The starting design is a 94-residue minibinder that lays its second and third helices across the strands and neighbouring loops of its target, a putative thiamin/hydroxymethyl pyrimidine-binding YkoF domain protein from Piscirickettsiaceae. All structures and outcomes here are computed predictions, not experimental measurements.

Target sequence: MQVSLDISLYPLNADYAQAILSFISQIESEPGIEVVRNTLSTQVFGDFHQIMQLMTKEIAQVFSEQPESVFVLKLVGQNRAPV

Starting binder sequence: SAQEAIDEAIVDRLSARLDELAELAEEAVEEFDIESIRKYYDRAADLKQQLRDLFARGILADRVLALLVKVDDINLLFRYGGQDKRAEIAAANQ

Co-folded model of the target and the binder:
């Protein structure tokens, strides 16, 4: 099942840039998915189950370090990666 | 306090700019105006960066969060809006 995921991360922490960059770096290292960094958000394209398993792991990591962080996730049930 | 009044004025200004941008973005996507979409995307990114900084510092956090969600909704429109129009145009040109 191919999906598009749009992710925004809002740490409640003045040192937020390192948390965001660390999160993006971890998801970019996942094989078999496409990650597109944009100025407004990060987009992830690929298999739904693989992506959600990755999100479960990486979001939990962020919360363990900065529990007041807010994620906003938007899912589309098609892979709409730019060709 | 004076700092609280300053912070509220900053967020009021950002909110007004975002409201204006939302209207412009909706029109640009509806008309498939790619040049305007690119311009408004850049403005949205600048607004988001300012809002993210305020949120990270805890300044009017609930109000700022609501504005960040609004920017995220506009971003969704930029990226995934207008796809049906593009498909119709492509099919018509076949």
């Amino acid at each position: 099942m191919q999906v598009s995921l749009d992710i925004s991360l809002y740490p409640l922490n003045a040192d937020y840039a390192q948390a965001i960059l660390s999160f993006i770096s971890q998801i970019e290292s996942e094989p078999g998915i496409e990650v597109v960094r944009n100025t407004l958000s990060t987009q992830v394209f690929g298999d739904f189950h693989q992506i959600m398993q990755l999100m479960t792991k990486e979001i939990a990591q962020v919360f363990s370090e900065q529990p007041e962080s807010v994620f906003v996730l938007k899912l589309v049930g098609q892979n709409r990666a730019p060709v | 306090s004076a700092q609280e009044a300053i912070d509220e004025a900053i967020v009021d200004r950002l909110s007004a700019r975002l409201d204006e941008l939302a209207e412009l973005a909706e029109e640009a996507v509806e008309e498939f105006d790619i040049e305007s979409i690119r311009k408004y995307y850049d403005r949205a990114a600048d607004l988001k960066q300012q809002l993210r900084d305020l949120f990270a510092r805890g300044i009017l956090a609930d109000r700022v969060l609501a504005l960040l969600v609004k920017v995220d909704d506009i971003n969704l429109l930029f990226r995934y809006g207008g796809q049906d129009k593009r498909a119709e145009i492509a099919a018509a040109n076949q």

The binder's K48, R52, F55, L68 and D72 surround the target's Y10, while its Y41, A44, A45, N75 and F78 gather around the target's L40. Salt bridges join binder D73 to target K74 and binder R79 to target D6. Each trial mutates the binder, starting from the best design so far.

## Trial 1: D73W

D73, on helix 3, forms a salt bridge with the target's K74. D73W makes predicted binding weaker. The variant has no reliable bound structure, but tryptophan cannot supply the negative charge that complements lysine, a likely cost.

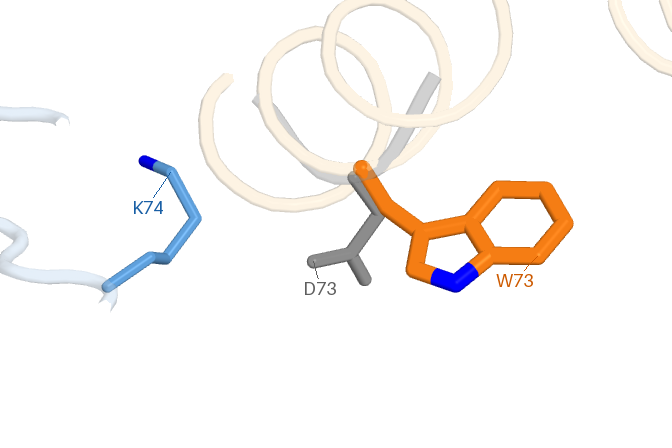
D73W beside target K74, with the old side chain in gray, the new one in orange and target residues in blue. These views use one predicted model apiece and draw its polar contacts as dashes; a bond that most other predictions lack is treated as absent in the text.

## Trial 2: V71Y+R79L

On helix 3, V71 grazes the target's L40, while R79 pairs with target D6 and hydrogen-bonds to Q43. Where V71Y+R79L is made, predicted affinity slips. The binder's placement becomes uncertain. Tyrosine may crowd the interface, or leucine may leave polar partners unsatisfied; the two effects cannot be separated.

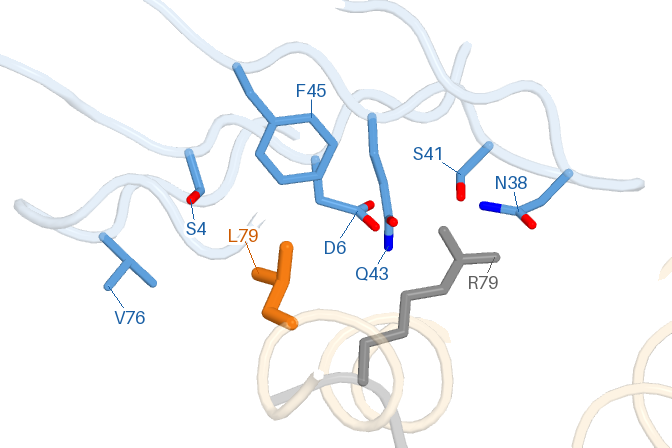
R79L and nearby target residues, including D6, N38, S41 and Q43.

## Trial 3: A45Q+G58S

A45, on helix 2, rests against the target's L40, and the loop residue G58 brushes target L12. With A45Q+G58S on the binder, modelled binding is down against the best design so far. Q45 lies against target T39 instead, and S58 still brushes L12. Binder R52 loses target I20, and A56 loses its backbone bond to target N13, suggesting a shift of helix 2 that either mutation could cause.

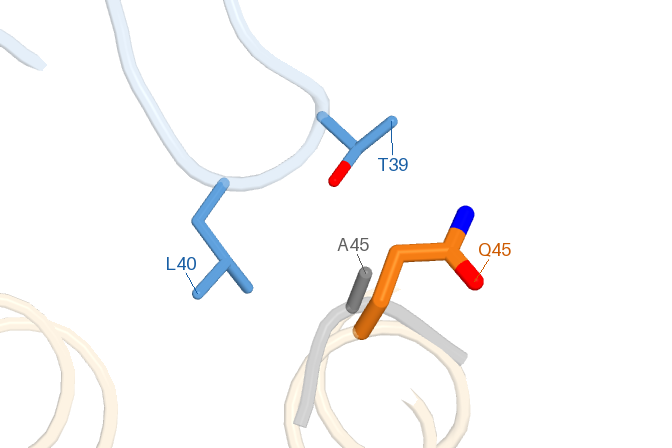
A45Q with target T39 and L40.

## Trial 4: L65G

L65, on helix 3, makes a hydrophobic contact with the target's V70. The L65G variant is predicted to associate far less readily, and no dependable binding mode emerges. Glycine removes the side chain and tends to destabilize helices, so both packing and fold may suffer.

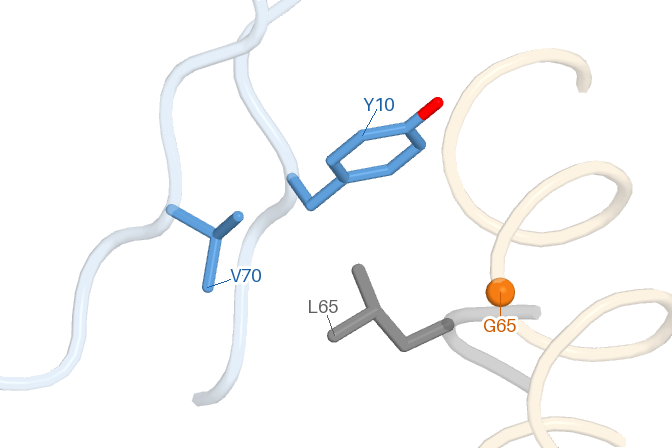
L65G with target Y10 and V70.

## Trial 5: A45N+L68V

A45 touches the target's L40, and L68, on helix 3, leans on target Y10. With A45N+L68V installed, the design is expected to be a far inferior binder. Its position on the target is unresolved. Asparagine puts a polar group beside a leucine, and valine shortens the reach toward the tyrosine; either could be responsible.

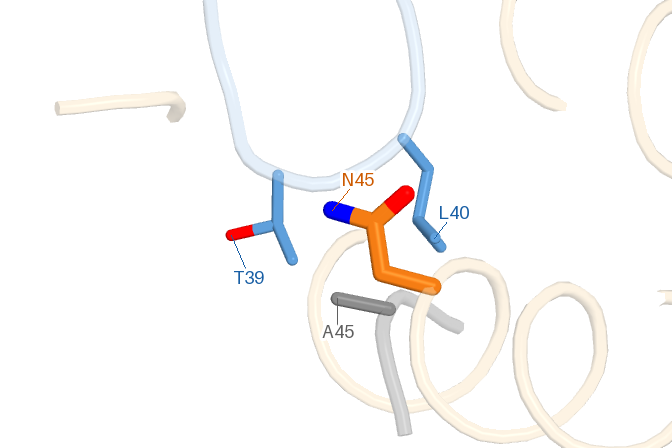
A45N with target T39 and L40.

## Trial 6: A56L+L76R

A56, near the end of helix 2, touches the target's Y16 and makes backbone hydrogen bonds with N13 and A14. L76, on helix 3, lies along target K74. Per the model, A56L+L76R probably lowers affinity greatly. No trustworthy complex results. Leucine may crowd the target loop, and arginine would bring a positive charge next to K74, but neither is tested alone here.

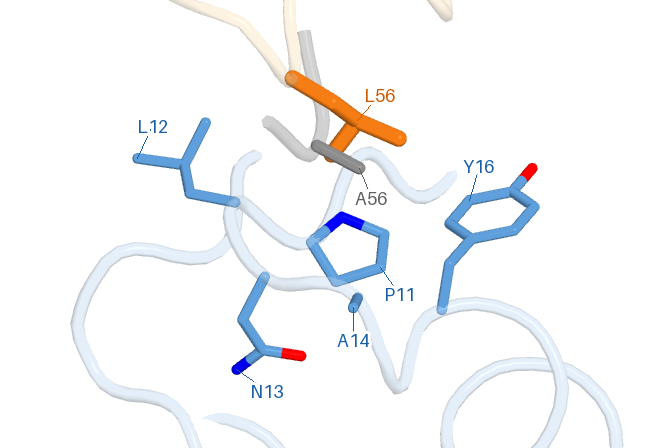
A56L with target P11, L12, N13, A14 and Y16.

## Trial 7: R79Q

R79 still holds its salt bridge to the target's D6 and its contacts with Q43. R79Q makes predicted binding stronger and is carried forward. Glutamine gives up the salt bridge but keeps a hydrogen bond to Q43. Binder Y41 gains a bond to the backbone of target L40, and D72 settles against Y10, although binder R86 approaches the like-charged target R80. A shorter polar side chain may let the helices seat better.

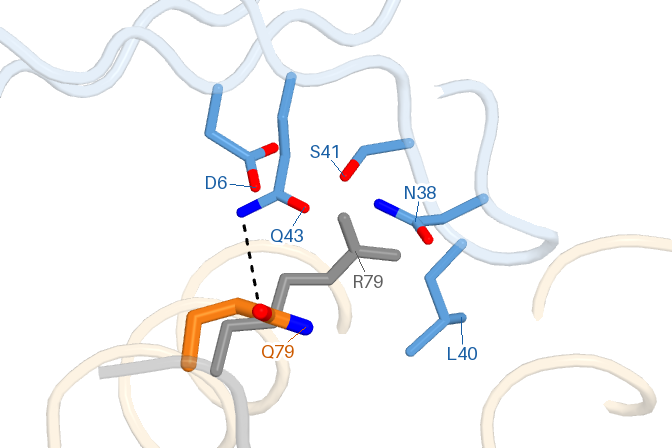
R79Q with target D6, N38, L40, S41 and Q43.

## Trial 8: K48F

K48, on helix 2, hydrogen-bonds to the target's S8, Y10 and L40 backbone, and also lies against Y10 and L40. Where K48F is made, computed affinity falls sharply. Phenylalanine keeps the nonpolar contacts but none of the hydrogen bonds. Binder A44 and A45 lose L40, as does the new bond from Y41. A few gains elsewhere, including binder F55 against target V70, apparently cannot replace lysine's polar network.

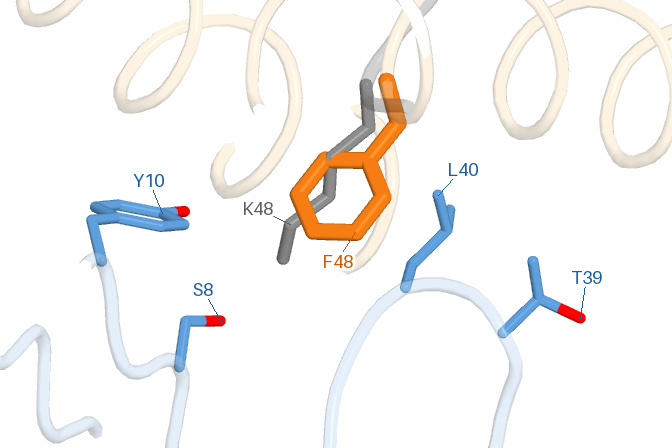
K48F with target S8, Y10, T39 and L40.

## Trial 9: A56G+G82V

A56 now has a backbone bond to the target's N13 and touches Y16; G82, on helix 3, has no lasting target contact. With A56G+G82V on the binder, predicted binding is up by a large margin, and both mutations are kept. G56 bonds to the backbones of both N13 and A14, while V82 stays off the interface. Binder Y41 gains target N38 and T39, and L76 gains D6, though A45 and D72 lose some packing. Glycine may let the backbones approach closely, and valine may firm up helix 3, so credit cannot go to either alone.

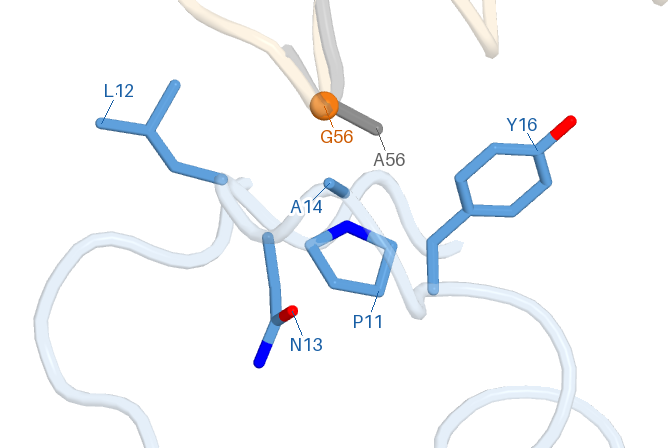
A56G with target P11, L12, N13, A14 and Y16.

## Trial 10: L68I

L68 sits against the target's Y10. The L68I variant is modelled to associate much less readily than the best design so far. Isoleucine still touches Y10 and binder F55 gains target V70, but binder D72 loses its hydrogen bond to target S8. Branching next to the backbone may disturb the local fit, which would also be consistent with the valine in trial 5.

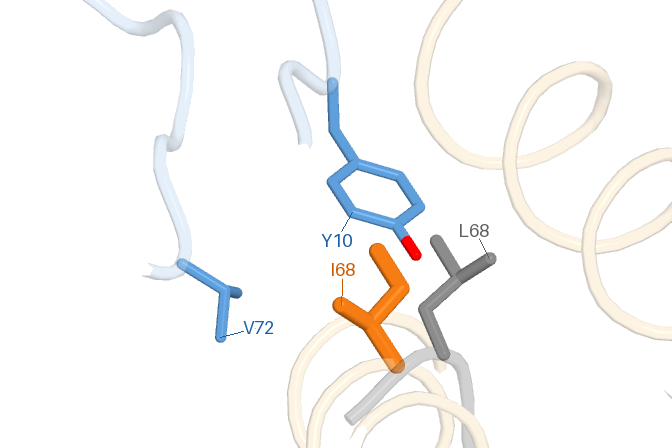
L68I with target Y10 and V72.

## Trial 11: S15E

S15 lies on helix 1 and makes no sustained contact with the target. With S15E installed, the design is expected to be a roughly equivalent binder, and the mutation is not kept. Glutamate also stays clear of the target, which probably explains the indifference.

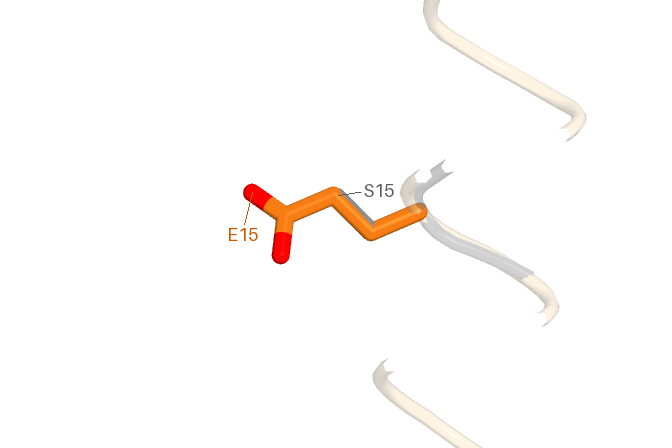
S15E, with no target residue near enough to draw.

## Trial 12: G56L

G56 makes backbone hydrogen bonds with the target's N13 and A14. Per the model, G56L probably lowers affinity. Leucine touches target P11, A14 and D15 but keeps only the N13 bond. Binder Q49 and R52 lose target Y16, and R52 loses a bond to the L9 backbone. The extra bulk seems to push helix 2 away from its other partners.

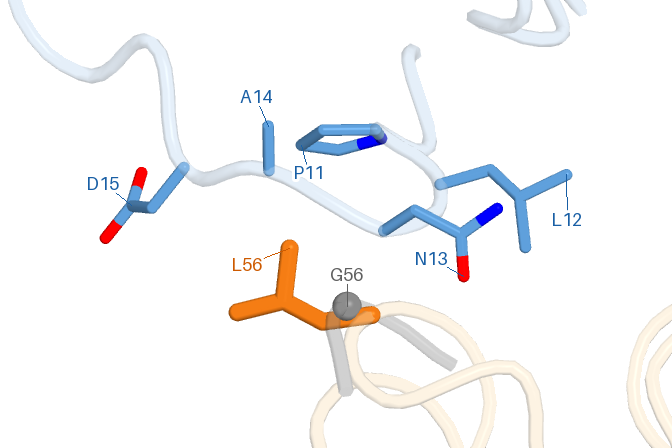
G56L with target P11, L12, N13, A14 and D15.

## Trial 13: R57V

R57, at the end of helix 2, only skims the target's A14. R57V makes predicted binding much weaker. Valine has no persistent target contact, and farther off, binder N75 loses a bond to target D6 and Q79 loses packing with Q43. The contacts do not readily explain so large a drop.

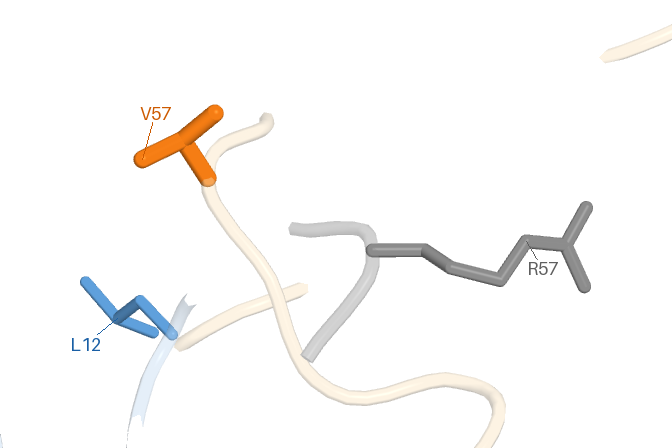
R57V near target L12, with the old binder laid onto the new pose.

## Trial 14: R57E

The same R57, lightly touching target A14, now has its charge reversed. Where R57E is made, modelled affinity slips. Glutamate still skims A14, and binder Q79 again loses packing with target Q43. Since both replacements fare worse, arginine may contribute through charge or helix stability rather than direct contact.

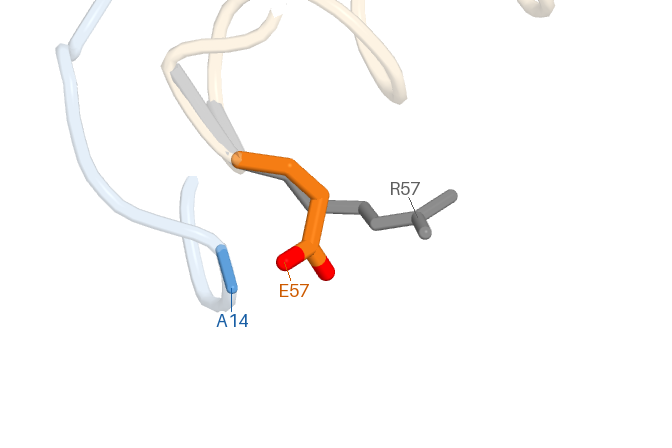
R57E with target A14.

## Trial 15: L77K

L77, on helix 3, has no regular partner on the target. With L77K on the binder, predicted binding is up, and the mutation is carried forward. Lysine also stays off the interface. Binder Y40 and F78 gain contact with target L40, and Q79 bonds to N38, while binder Y41 lets go of N38 and T39. The benefit appears indirect, perhaps a small adjustment between the helices.

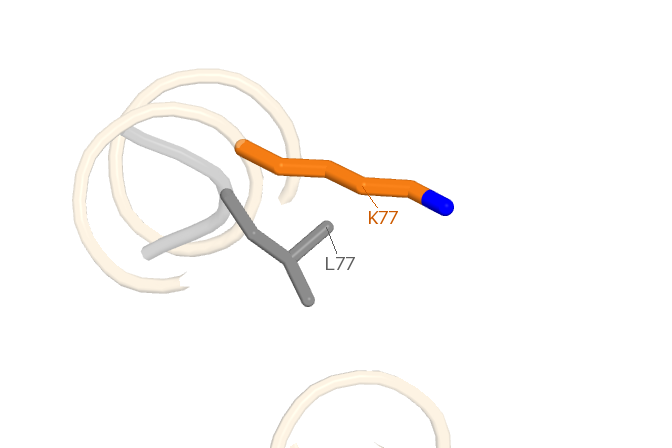
L77K, with no target residue near enough to draw.

## Trial 16: Y41M

The binder's Y41, on helix 2, rests on the target's L40. The Y41M variant is predicted to associate less readily. Methionine still touches L40, and binder A44, A45 and K48 join it, but binder Y40 and F78 lose L40 and Q79 loses target N38. The rigid ring may organize this pocket better than a flexible chain does.

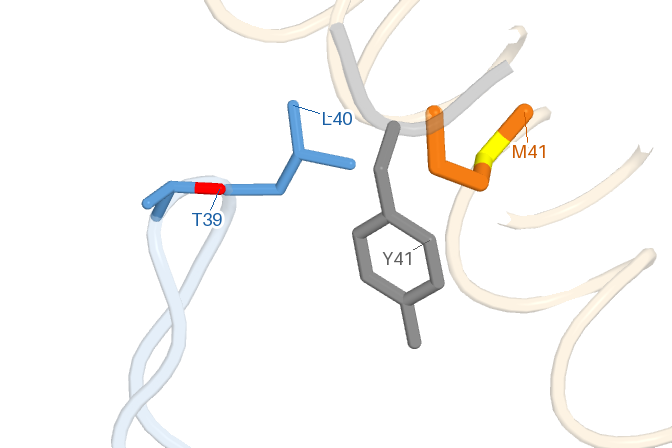
Y41M with target T39 and L40.

## The resulting design

The best design overall carries A56G+L77K+R79Q+G82V. It is predicted to bind far better than the start, with a confidently modelled interface.

Final binder sequence: SAQEAIDEAIVDRLSARLDELAELAEEAVEEFDIESIRKYYDRAADLKQQLRDLFGRGILADRVLALLVKVDDINLKFQYGVQDKRAEIAAANQ

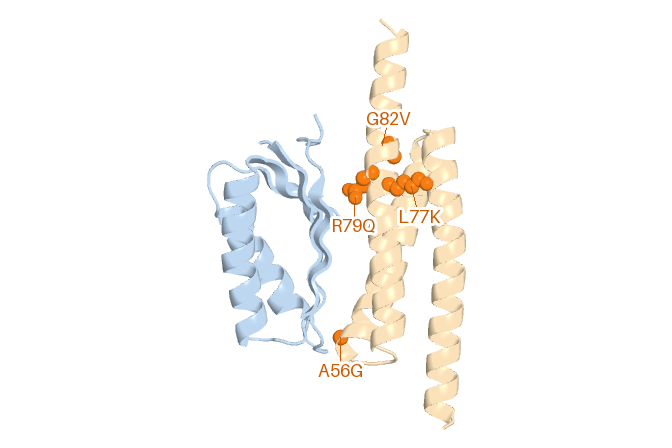
The whole final complex, with the target in pale blue, the binder in pale orange and the side chains that differ from the start as orange spheres.

## What this target wants

The predictions favor a binder that encloses two target residues, Y10 and L40. Around Y10, they favor lysine at binder position 48, which joins D72 in hydrogen-bonding to target S8 and Y10, and leucine at 68, with R52 and F55 completing the surround. Around L40, they favor tyrosine at binder position 41, alongside Y40, N75 and F78.

Nearby, the preferred binder residues are a hydrophobic L65 against target V70, an acidic D73 facing target K74, and a neutral, polar Q79 that ends up bonding to target N38 and S41. Binder position 56 is best kept small, so that its backbone can meet target N13 and A14. Residues with little or no contact can matter too: the models favor arginine at 57, lysine at 77 and, in company with G56, valine at 82.

The changes to avoid, by these predictions, are replacing the binder's K48 or D73 with aromatic rings, stripping the side chain from 65, branching 68 next to the backbone, and adding bulk at 56.